# A nanobody at the strand edge of an archaeal PepSY domain

The surface this nanobody covers is built around the last β-strand of its target, a PepSY domain-containing protein from Archaea. A neighbouring strand and part of a helix complete the patch, which mixes hydrophobic side chains with a few charged ones. The structures and binding effects described here may be plausible, but all are computed rather than measured.

Target sequence: MSGIRVEDAGSAQMAVKRYLASQFGEKKVKDVRFSRAWYTPGSQKDVWEVEGDVVLKKGLFGKEELHFKFQIDPGTGRVIAYEI

Starting nanobody: EVQLVESGGGVVQPGGSLRLSCAASGFILSLYVMYWYRQAAGIERELIASIDPSGITFYVKSVKGRFTISRDNSENTMYLQMNSLRAEDTGLYYCAKPRWNVPSSDSLRRPRPDYWGQGTLVTVSS

This is the structural model for those sequences.
Amino acid sequence: MSGIRVEDAGSAQMAVKRYLASQFGEKKVKDVRFSRAWYTPGSQKDVWEVEGDVVLKKGLFGKEELHFKFQIDPGTGRVIAYEI
Amino acid sequence: EVQLVESGGGVVQPGGSLRLSCAASGFILSLYVMYWYRQAAGIERELIASIDPSGITFYVKSVKGRFTISRDNSENTMYLQMNSLRAEDTGLYYCAKPRWNVPSSDSLRRPRPDYWGQGTLVTVSS
């Protein structure tokens, strides 16, 4: 299974950006702000923890800001889990 | 605050139809695997239908072909269309949501519900 190793916080943040664009549609995602990104070693599995906010287009002129938390697999760059 | 509110239950005759609604607030419904469960008297809640963010659905054998799960993302609401209702469909119907969306797991068939609505009663009797 193909994937891209995620070796730093910037790469983890980019993985989140790509996932948000794919789920919401590129045109609906108006802004993504990151507040925290950190690597958490684990006894079972290491993860990148990424927190932030996304601004989504709502209707013709509206916007909605949502807070997110993502867990990213550092070995594959895939989203393990998220809350938004 | 995550909230799920079911509505649309009622009394119908066998062969009848009902449409249940699950109004969601505090999260974007279309980003999560969402579930419908039902509970008949004296039985544990059972999964009956699920829908994932891509719109892929799963139905248990007893309802497949009769029930249809759908959603309206603009209203943040999930639906269960129930046709050809039978007496054994009588029970409380719940919608449910996991805390975490886990894209790589078989969430449709192996639910991990963390949040529940209050339930809406469906009674199928003559």

Numbering runs sequentially along each chain, without an antibody scheme. The target offers Val79 through Ile84 along and around its last strand, Leu66 and Lys69 nearby, and Tyr19 and Phe24 on the helix. The binder meets them with Ile28, Leu31 and Tyr32 from its CDR1 loop, and Arg99, Trp100, Asn101 and Pro103 from CDR3. Each design is made from the best design so far and compared with it.

## CDR3 along the strand

Is R99N likely to harm binding?

Prediction: Yes, it is likely harmful. The binder's Arg99 forms a salt bridge with target Glu83, although it also sits near the like charge of target Lys69. Asparagine is shorter and neutral, and the design cannot be placed on the target with confidence. The salt bridge probably outweighs any repulsion, and Arg99 stays.

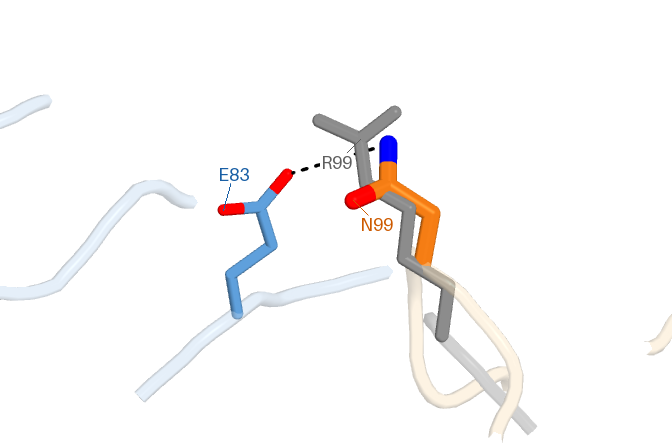
R99N beside target Glu83, with the old side chain in gray, the new one in orange and the target in blue. Here and below, any dashes link polar atoms that lie close in one sampled model; the discussion ignores those that don't recur across predictions.

For binding to the target, is V102A an upgrade or a downgrade?

Prediction: A downgrade. The binder's Val102 only grazes target Ile80 and Ala81, yet with alanine no reliable binding arrangement emerges. Such light contact hardly explains the loss, though branched valine may help keep the loop extended. The edit is dropped.

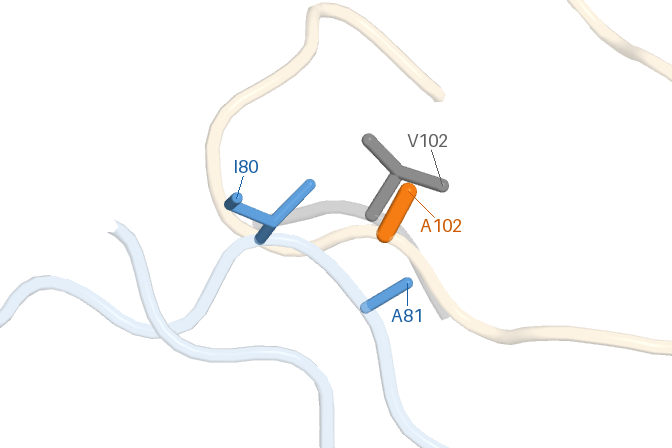
V102A with target Ile80 and Ala81.

With P103T, is binding tightened or loosened?

Prediction: Tightened, by the look of it. The binder's Pro103 rests against target Tyr19, Val79 and Tyr82. Threonine instead lies against target Ile80, hydrogen bonds to the backbone of Val79 and Ile80, and adds a backbone-to-backbone bond with Ile80. Proline has neither a hydroxyl nor a backbone NH, so better pairing with the strand is a likely reason for the gain.

Elsewhere, binder Trp100 gains contact with target Gln71, while binder Leu31 loses target Ile84. P103T is carried forward.

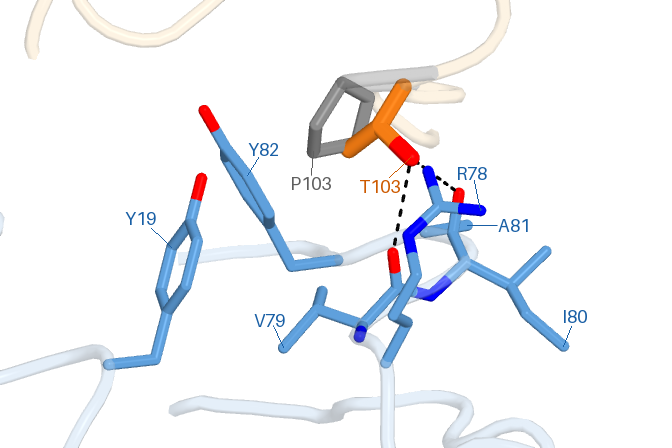
P103T with target Tyr19 and the stretch from Arg78 to Tyr82.

True or false: with F27L, R99I and N101Q, the binder binds less well than the best design so far.

Prediction: True, it is expected to bind less well. The binder's Phe27, in CDR1, has no lasting target contact, but its Asn101 touches target Tyr82 and hydrogen bonds to it through both backbone and side chain. Longer glutamine may misplace that amide, while isoleucine cannot replace the salt bridge from Arg99 to target Glu83. The modelled complex is uncertain, no edit can be singled out, and none is kept.

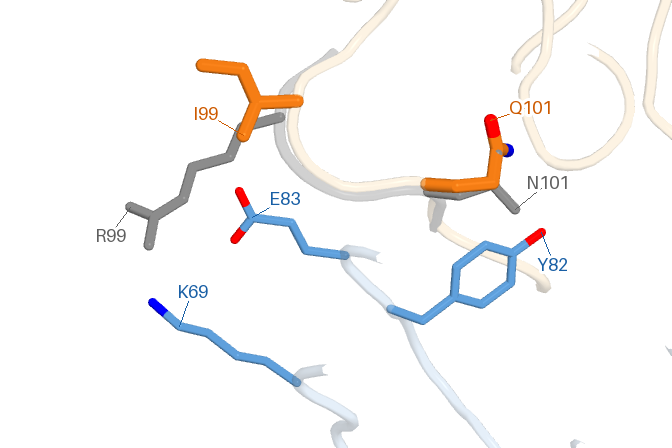
N101Q and R99I with target Lys69, Tyr82 and Glu83.

## CDR1 and the end of the target chain

What's the binding verdict on Y32R?

Prediction: Unfavorable, with much weaker binding. The binder's Tyr32 hydrogen bonds to the backbone of Ile84, the target's terminal residue. Arginine can donate hydrogen bonds too, but gives no convincing fit. A rigid ring may position the donor better than a flexible, charged chain does. Tyr32 stays.

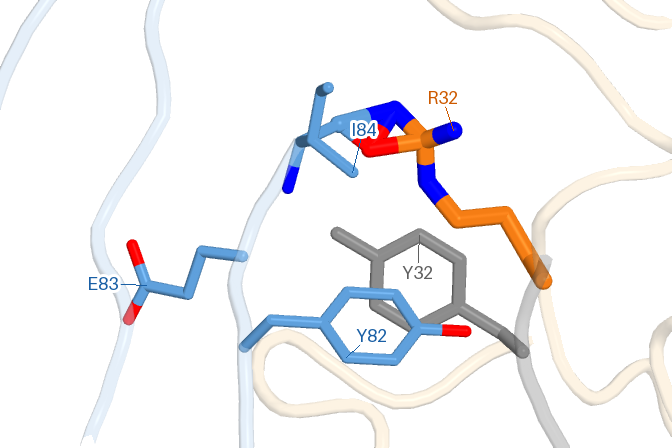
Y32R with target Tyr82, Glu83 and Ile84.

Is L31W likely to harm binding?

Prediction: Yes, it is likely very harmful. The binder's Leu31 nestles against target Phe24 and makes a backbone hydrogen bond to target Tyr82. With tryptophan, the binder's placement becomes doubtful. Both side chains are hydrophobic, so excess bulk between helix and strand is a plausible cause. Leu31 stays.

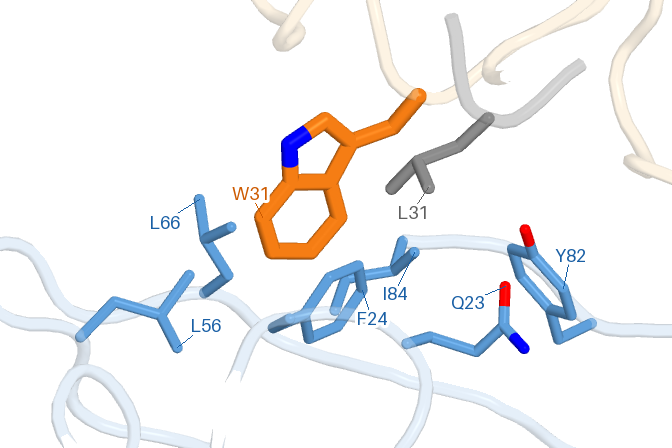
L31W among target Gln23, Phe24, Leu56, Leu66, Tyr82 and Ile84.

Is the design with Y32K, N101L and V102L an upgrade or a downgrade for binding?

Prediction: A large downgrade. The edits remove two binder groups that form hydrogen bonds: the Tyr32 hydroxyl, which reaches target Ile84, and the Asn101 amide, which reaches target Tyr82. They also enlarge the lightly engaged binder Val102. Lost polar contacts could explain the result, but there is no dependable complex to inspect. All three edits are discarded.

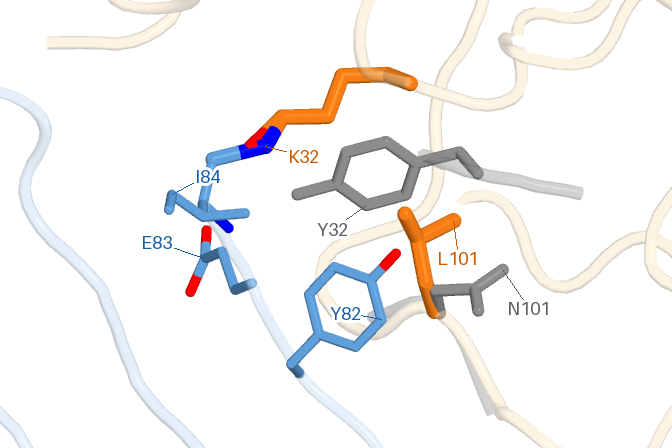
N101L and Y32K with target Tyr82, Glu83 and Ile84.

With L31G, Y32L and N101R, is binding tightened or loosened?

Prediction: Greatly loosened, it seems. Glycine leaves no side chain to meet target Phe24, leucine has no hydroxyl for target Ile84, and arginine puts a long, charged chain where a compact amide meets target Tyr82. Any of these could contribute, and the new contacts cannot be read with confidence. The best design so far is unchanged.

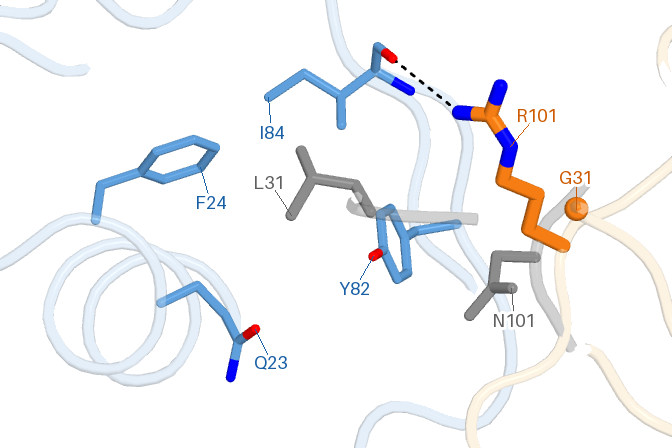
N101R and L31G with target Gln23, Phe24, Tyr82 and Ile84.

## CDR3 and the surface around target Ala81

True or false: with W100F, the binder no longer binds as well as the best design so far.

Prediction: True, it binds far less well in the model. The binder's Trp100 spans target Lys69, Gln71, Ala81, Tyr82 and Glu83. Phenylalanine is also aromatic, but yields no trustworthy complex. Its smaller ring presumably cannot cover both strands as the broad indole does. Trp100 stays.

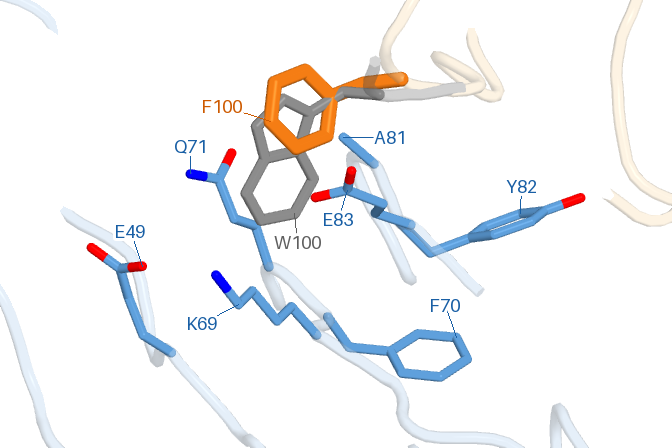
W100F with target Glu49, Lys69 to Gln71, and Ala81 to Glu83.

What's the binding verdict on R99Y, W100K and N101Y together?

Prediction: Strongly unfavorable, with much weaker binding. The binder gives up the charge that pairs with target Glu83, the indole that covers the sheet, and the amide that bonds to target Tyr82. The new lysine might also repel target Lys69. Where this design would sit is unclear, and the effects cannot be separated. None of the edits is kept.

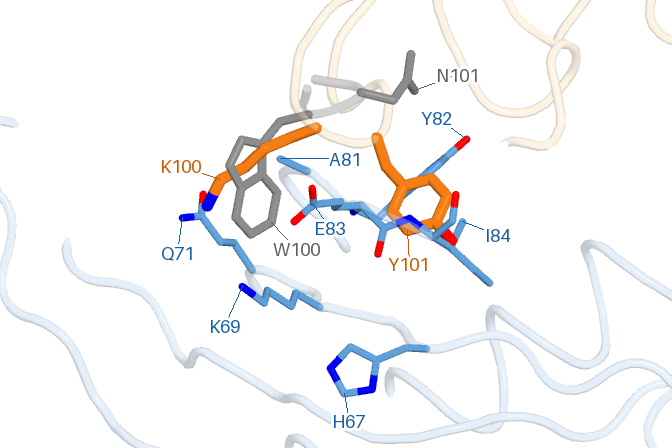
W100K and N101Y, laid onto the earlier design's pose, with target residues including Lys69, Gln71, Tyr82 and Glu83.

Is V102F likely to harm binding?

Prediction: No, it is likely beneficial. Where the binder's Val102 only brushes target Ile80 and Ala81, phenylalanine settles onto Ala81. Alanine's small side chain plausibly leaves room for a flat ring to lie over the strand. The gain comes even though binder Trp100 loses contact with target Gln71. V102F joins P103T in the best design so far.

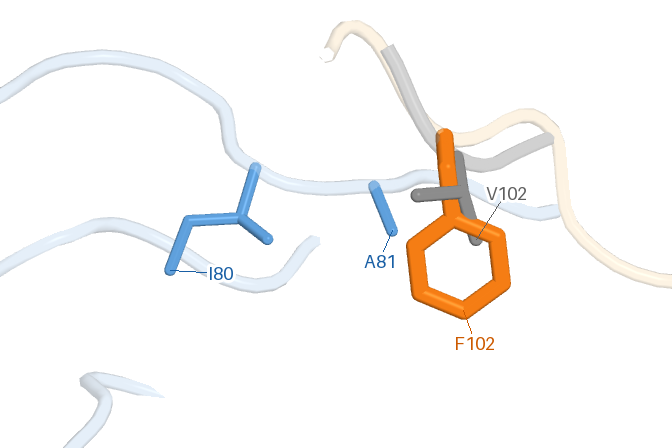
V102F with target Ile80 and Ala81.

For binding, is the design with I56N, R99K and T103L an upgrade or a downgrade?

Prediction: An upgrade. The binder's Lys99 keeps the salt bridge to target Glu83 without arginine's close approach to target Lys69. Binder Leu103 gives up threonine's side-chain hydrogen bonds but keeps the backbone bond to target Ile80, and fits against target Tyr19, Val79 and Tyr82. It thus appears to combine proline's hydrophobic contacts with threonine's backbone pairing.

Binder position 56, in CDR2, has no stable target contact before or after, and binder Trp100 regains target Gln71. No single edit can take the credit, and all three are carried forward.

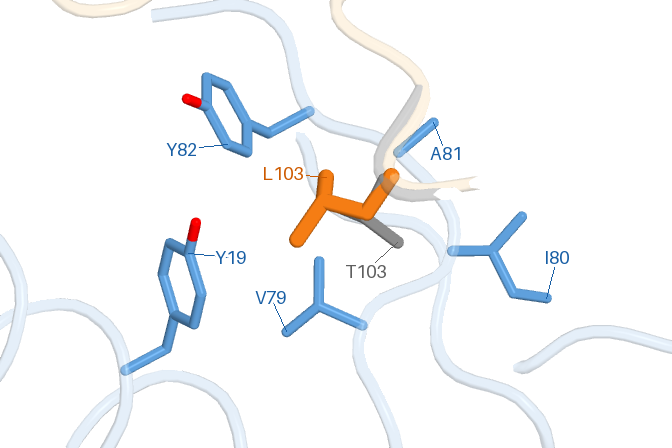
T103L with target Tyr19 and Val79 to Tyr82.

With F102D, is binding tightened or loosened?

Prediction: Loosened, by the look of it. The binder's Phe102 lies on target Ala81, whereas aspartate scarcely reaches Ile80 or Ala81. A short, charged side chain seems poorly suited to this nonpolar spot. Binder Ser104 gains a backbone-to-backbone hydrogen bond with target Ile80, but that apparently does not compensate. Phe102 stays.

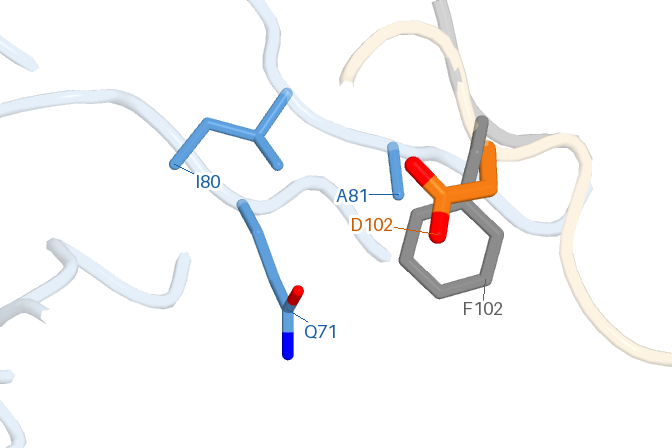
F102D with target Gln71, Ile80 and Ala81.

True or false: with F102L, the binder binds less well than the best design so far.

Prediction: True, weaker binding is expected. Leucine trades the ring's contact with target Ala81 for a glancing touch on Ile80 and Ala81, although binder Leu103 gains contact with target Ile80. Hydrophobicity alone seems insufficient, since both valine and leucine fall short of phenylalanine. The ring is retained.

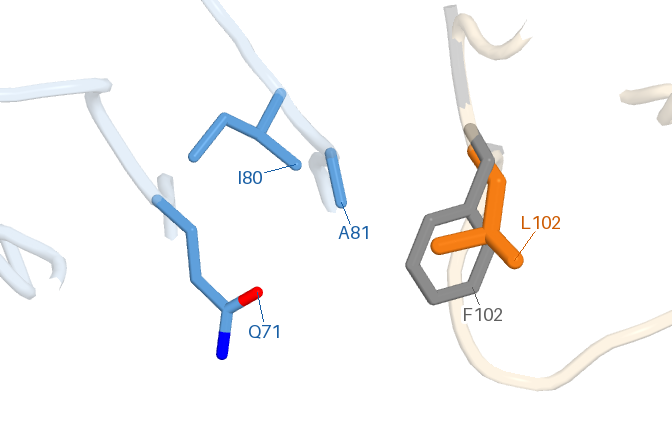
F102L with target Gln71, Ile80 and Ala81.

## The rim and the surroundings of target Tyr82

What's the binding verdict on S104G?

Prediction: Indifferent, with no real change. Neither serine nor glycine at this CDR3 position holds a steady contact with the target, which fits the lack of effect. The best design so far keeps Ser104.

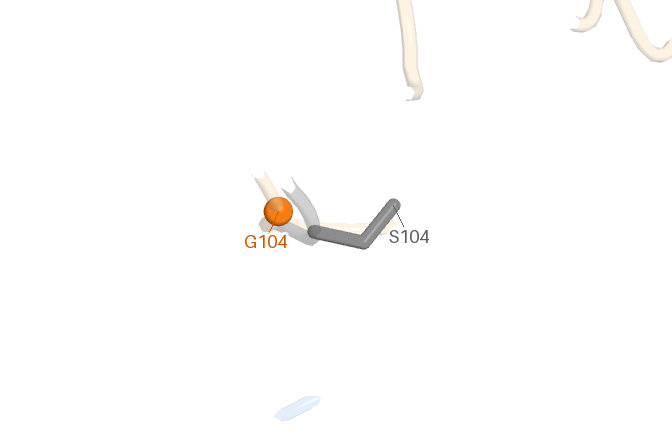
S104G, with no target residue close enough to be drawn.

Are S30N, N101E and S104G together likely to harm binding?

Prediction: Yes, they are likely harmful. Binder positions 30 and 104 make no lasting target contact in either form. Glu101 still touches target Tyr82 and keeps the backbone pairing, but loses asparagine's side-chain hydrogen bond. That loss is the most plausible cause, especially as S104G alone appears neutral, though an indirect effect of S30N on CDR1 remains possible. The edits are set aside.

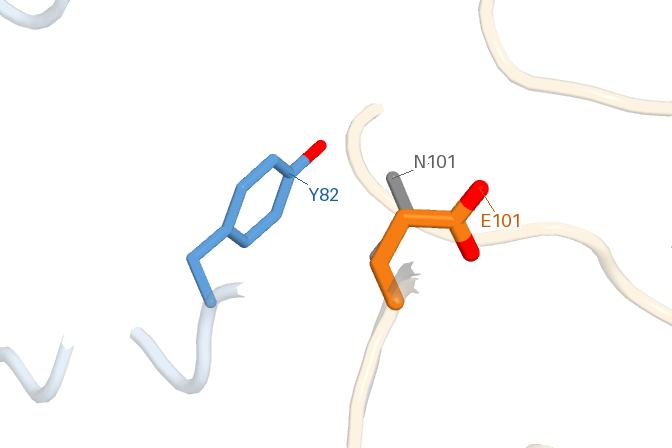
N101E with target Tyr82.

Is the design with I28V, L31V and L103F an upgrade or a downgrade for binding?

Prediction: A large downgrade. In the best design so far, binder Ile28 only skims target Phe24 and Leu66, while binder Leu31 fits among target Gln23, Phe24, Tyr82 and Ile84. Valine may underfill that space, and phenylalanine may crowd the site of binder Leu103 against target Tyr19, Val79 and Tyr82. Without a reliable complex or separate edits, both ideas remain tentative. None of the edits is adopted.

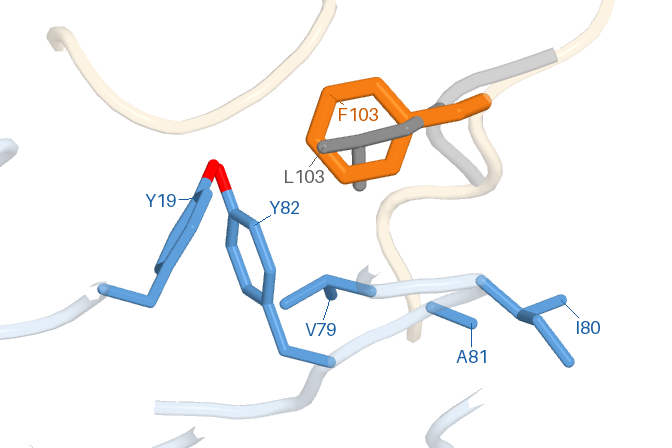
L103F with target Tyr19 and Val79 to Tyr82.

## The whole interface

The best design overall carries I56N, R99K, V102F and P103L, the last reached by way of threonine. It is predicted to bind far better than the starting nanobody, with moderate confidence in the modelled interface.

Final sequence: EVQLVESGGGVVQPGGSLRLSCAASGFILSLYVMYWYRQAAGIERELIASIDPSGNTFYVKSVKGRFTISRDNSENTMYLQMNSLRAEDTGLYYCAKPKWNFLSSDSLRRPRPDYWGQGTLVTVSS

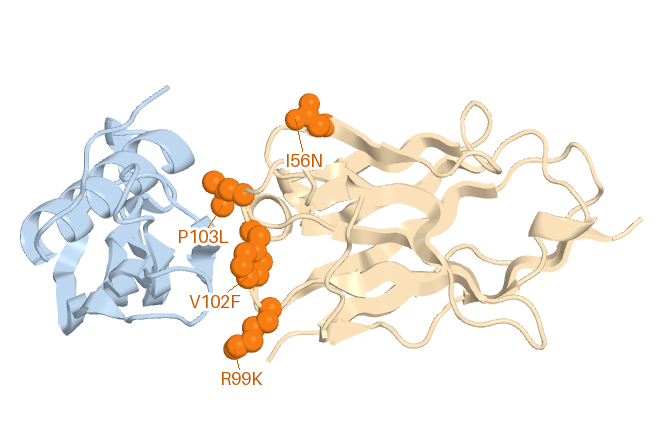
The final complex, with the target in pale blue, the binder in pale orange and the side chains that differ from the start as orange spheres.

The predictions favor a CDR3 that pairs its backbone with target Ile80 and Tyr82 while its side chains cover the surrounding surface. On the binder, this means a positive charge at 99 for target Glu83, tryptophan at 100 across the sheet, and asparagine at 101 for target Tyr82. Position 102 does best with an aromatic ring over target Ala81. Position 103 benefits from backbone hydrogen bonding, with leucine also reaching the target's hydrophobic patch. In CDR1, the predictions favor Leu31 between helix and strand, and Tyr32 for the backbone of target Ile84.

They argue against removing the charge at binder position 99, shrinking the ring at 100, or placing small, aliphatic or acidic residues at 102. Tryptophan at 31 and arginine at 32 are strongly disfavored. Replacing Asn101 also looks risky, though that evidence comes only from combined edits.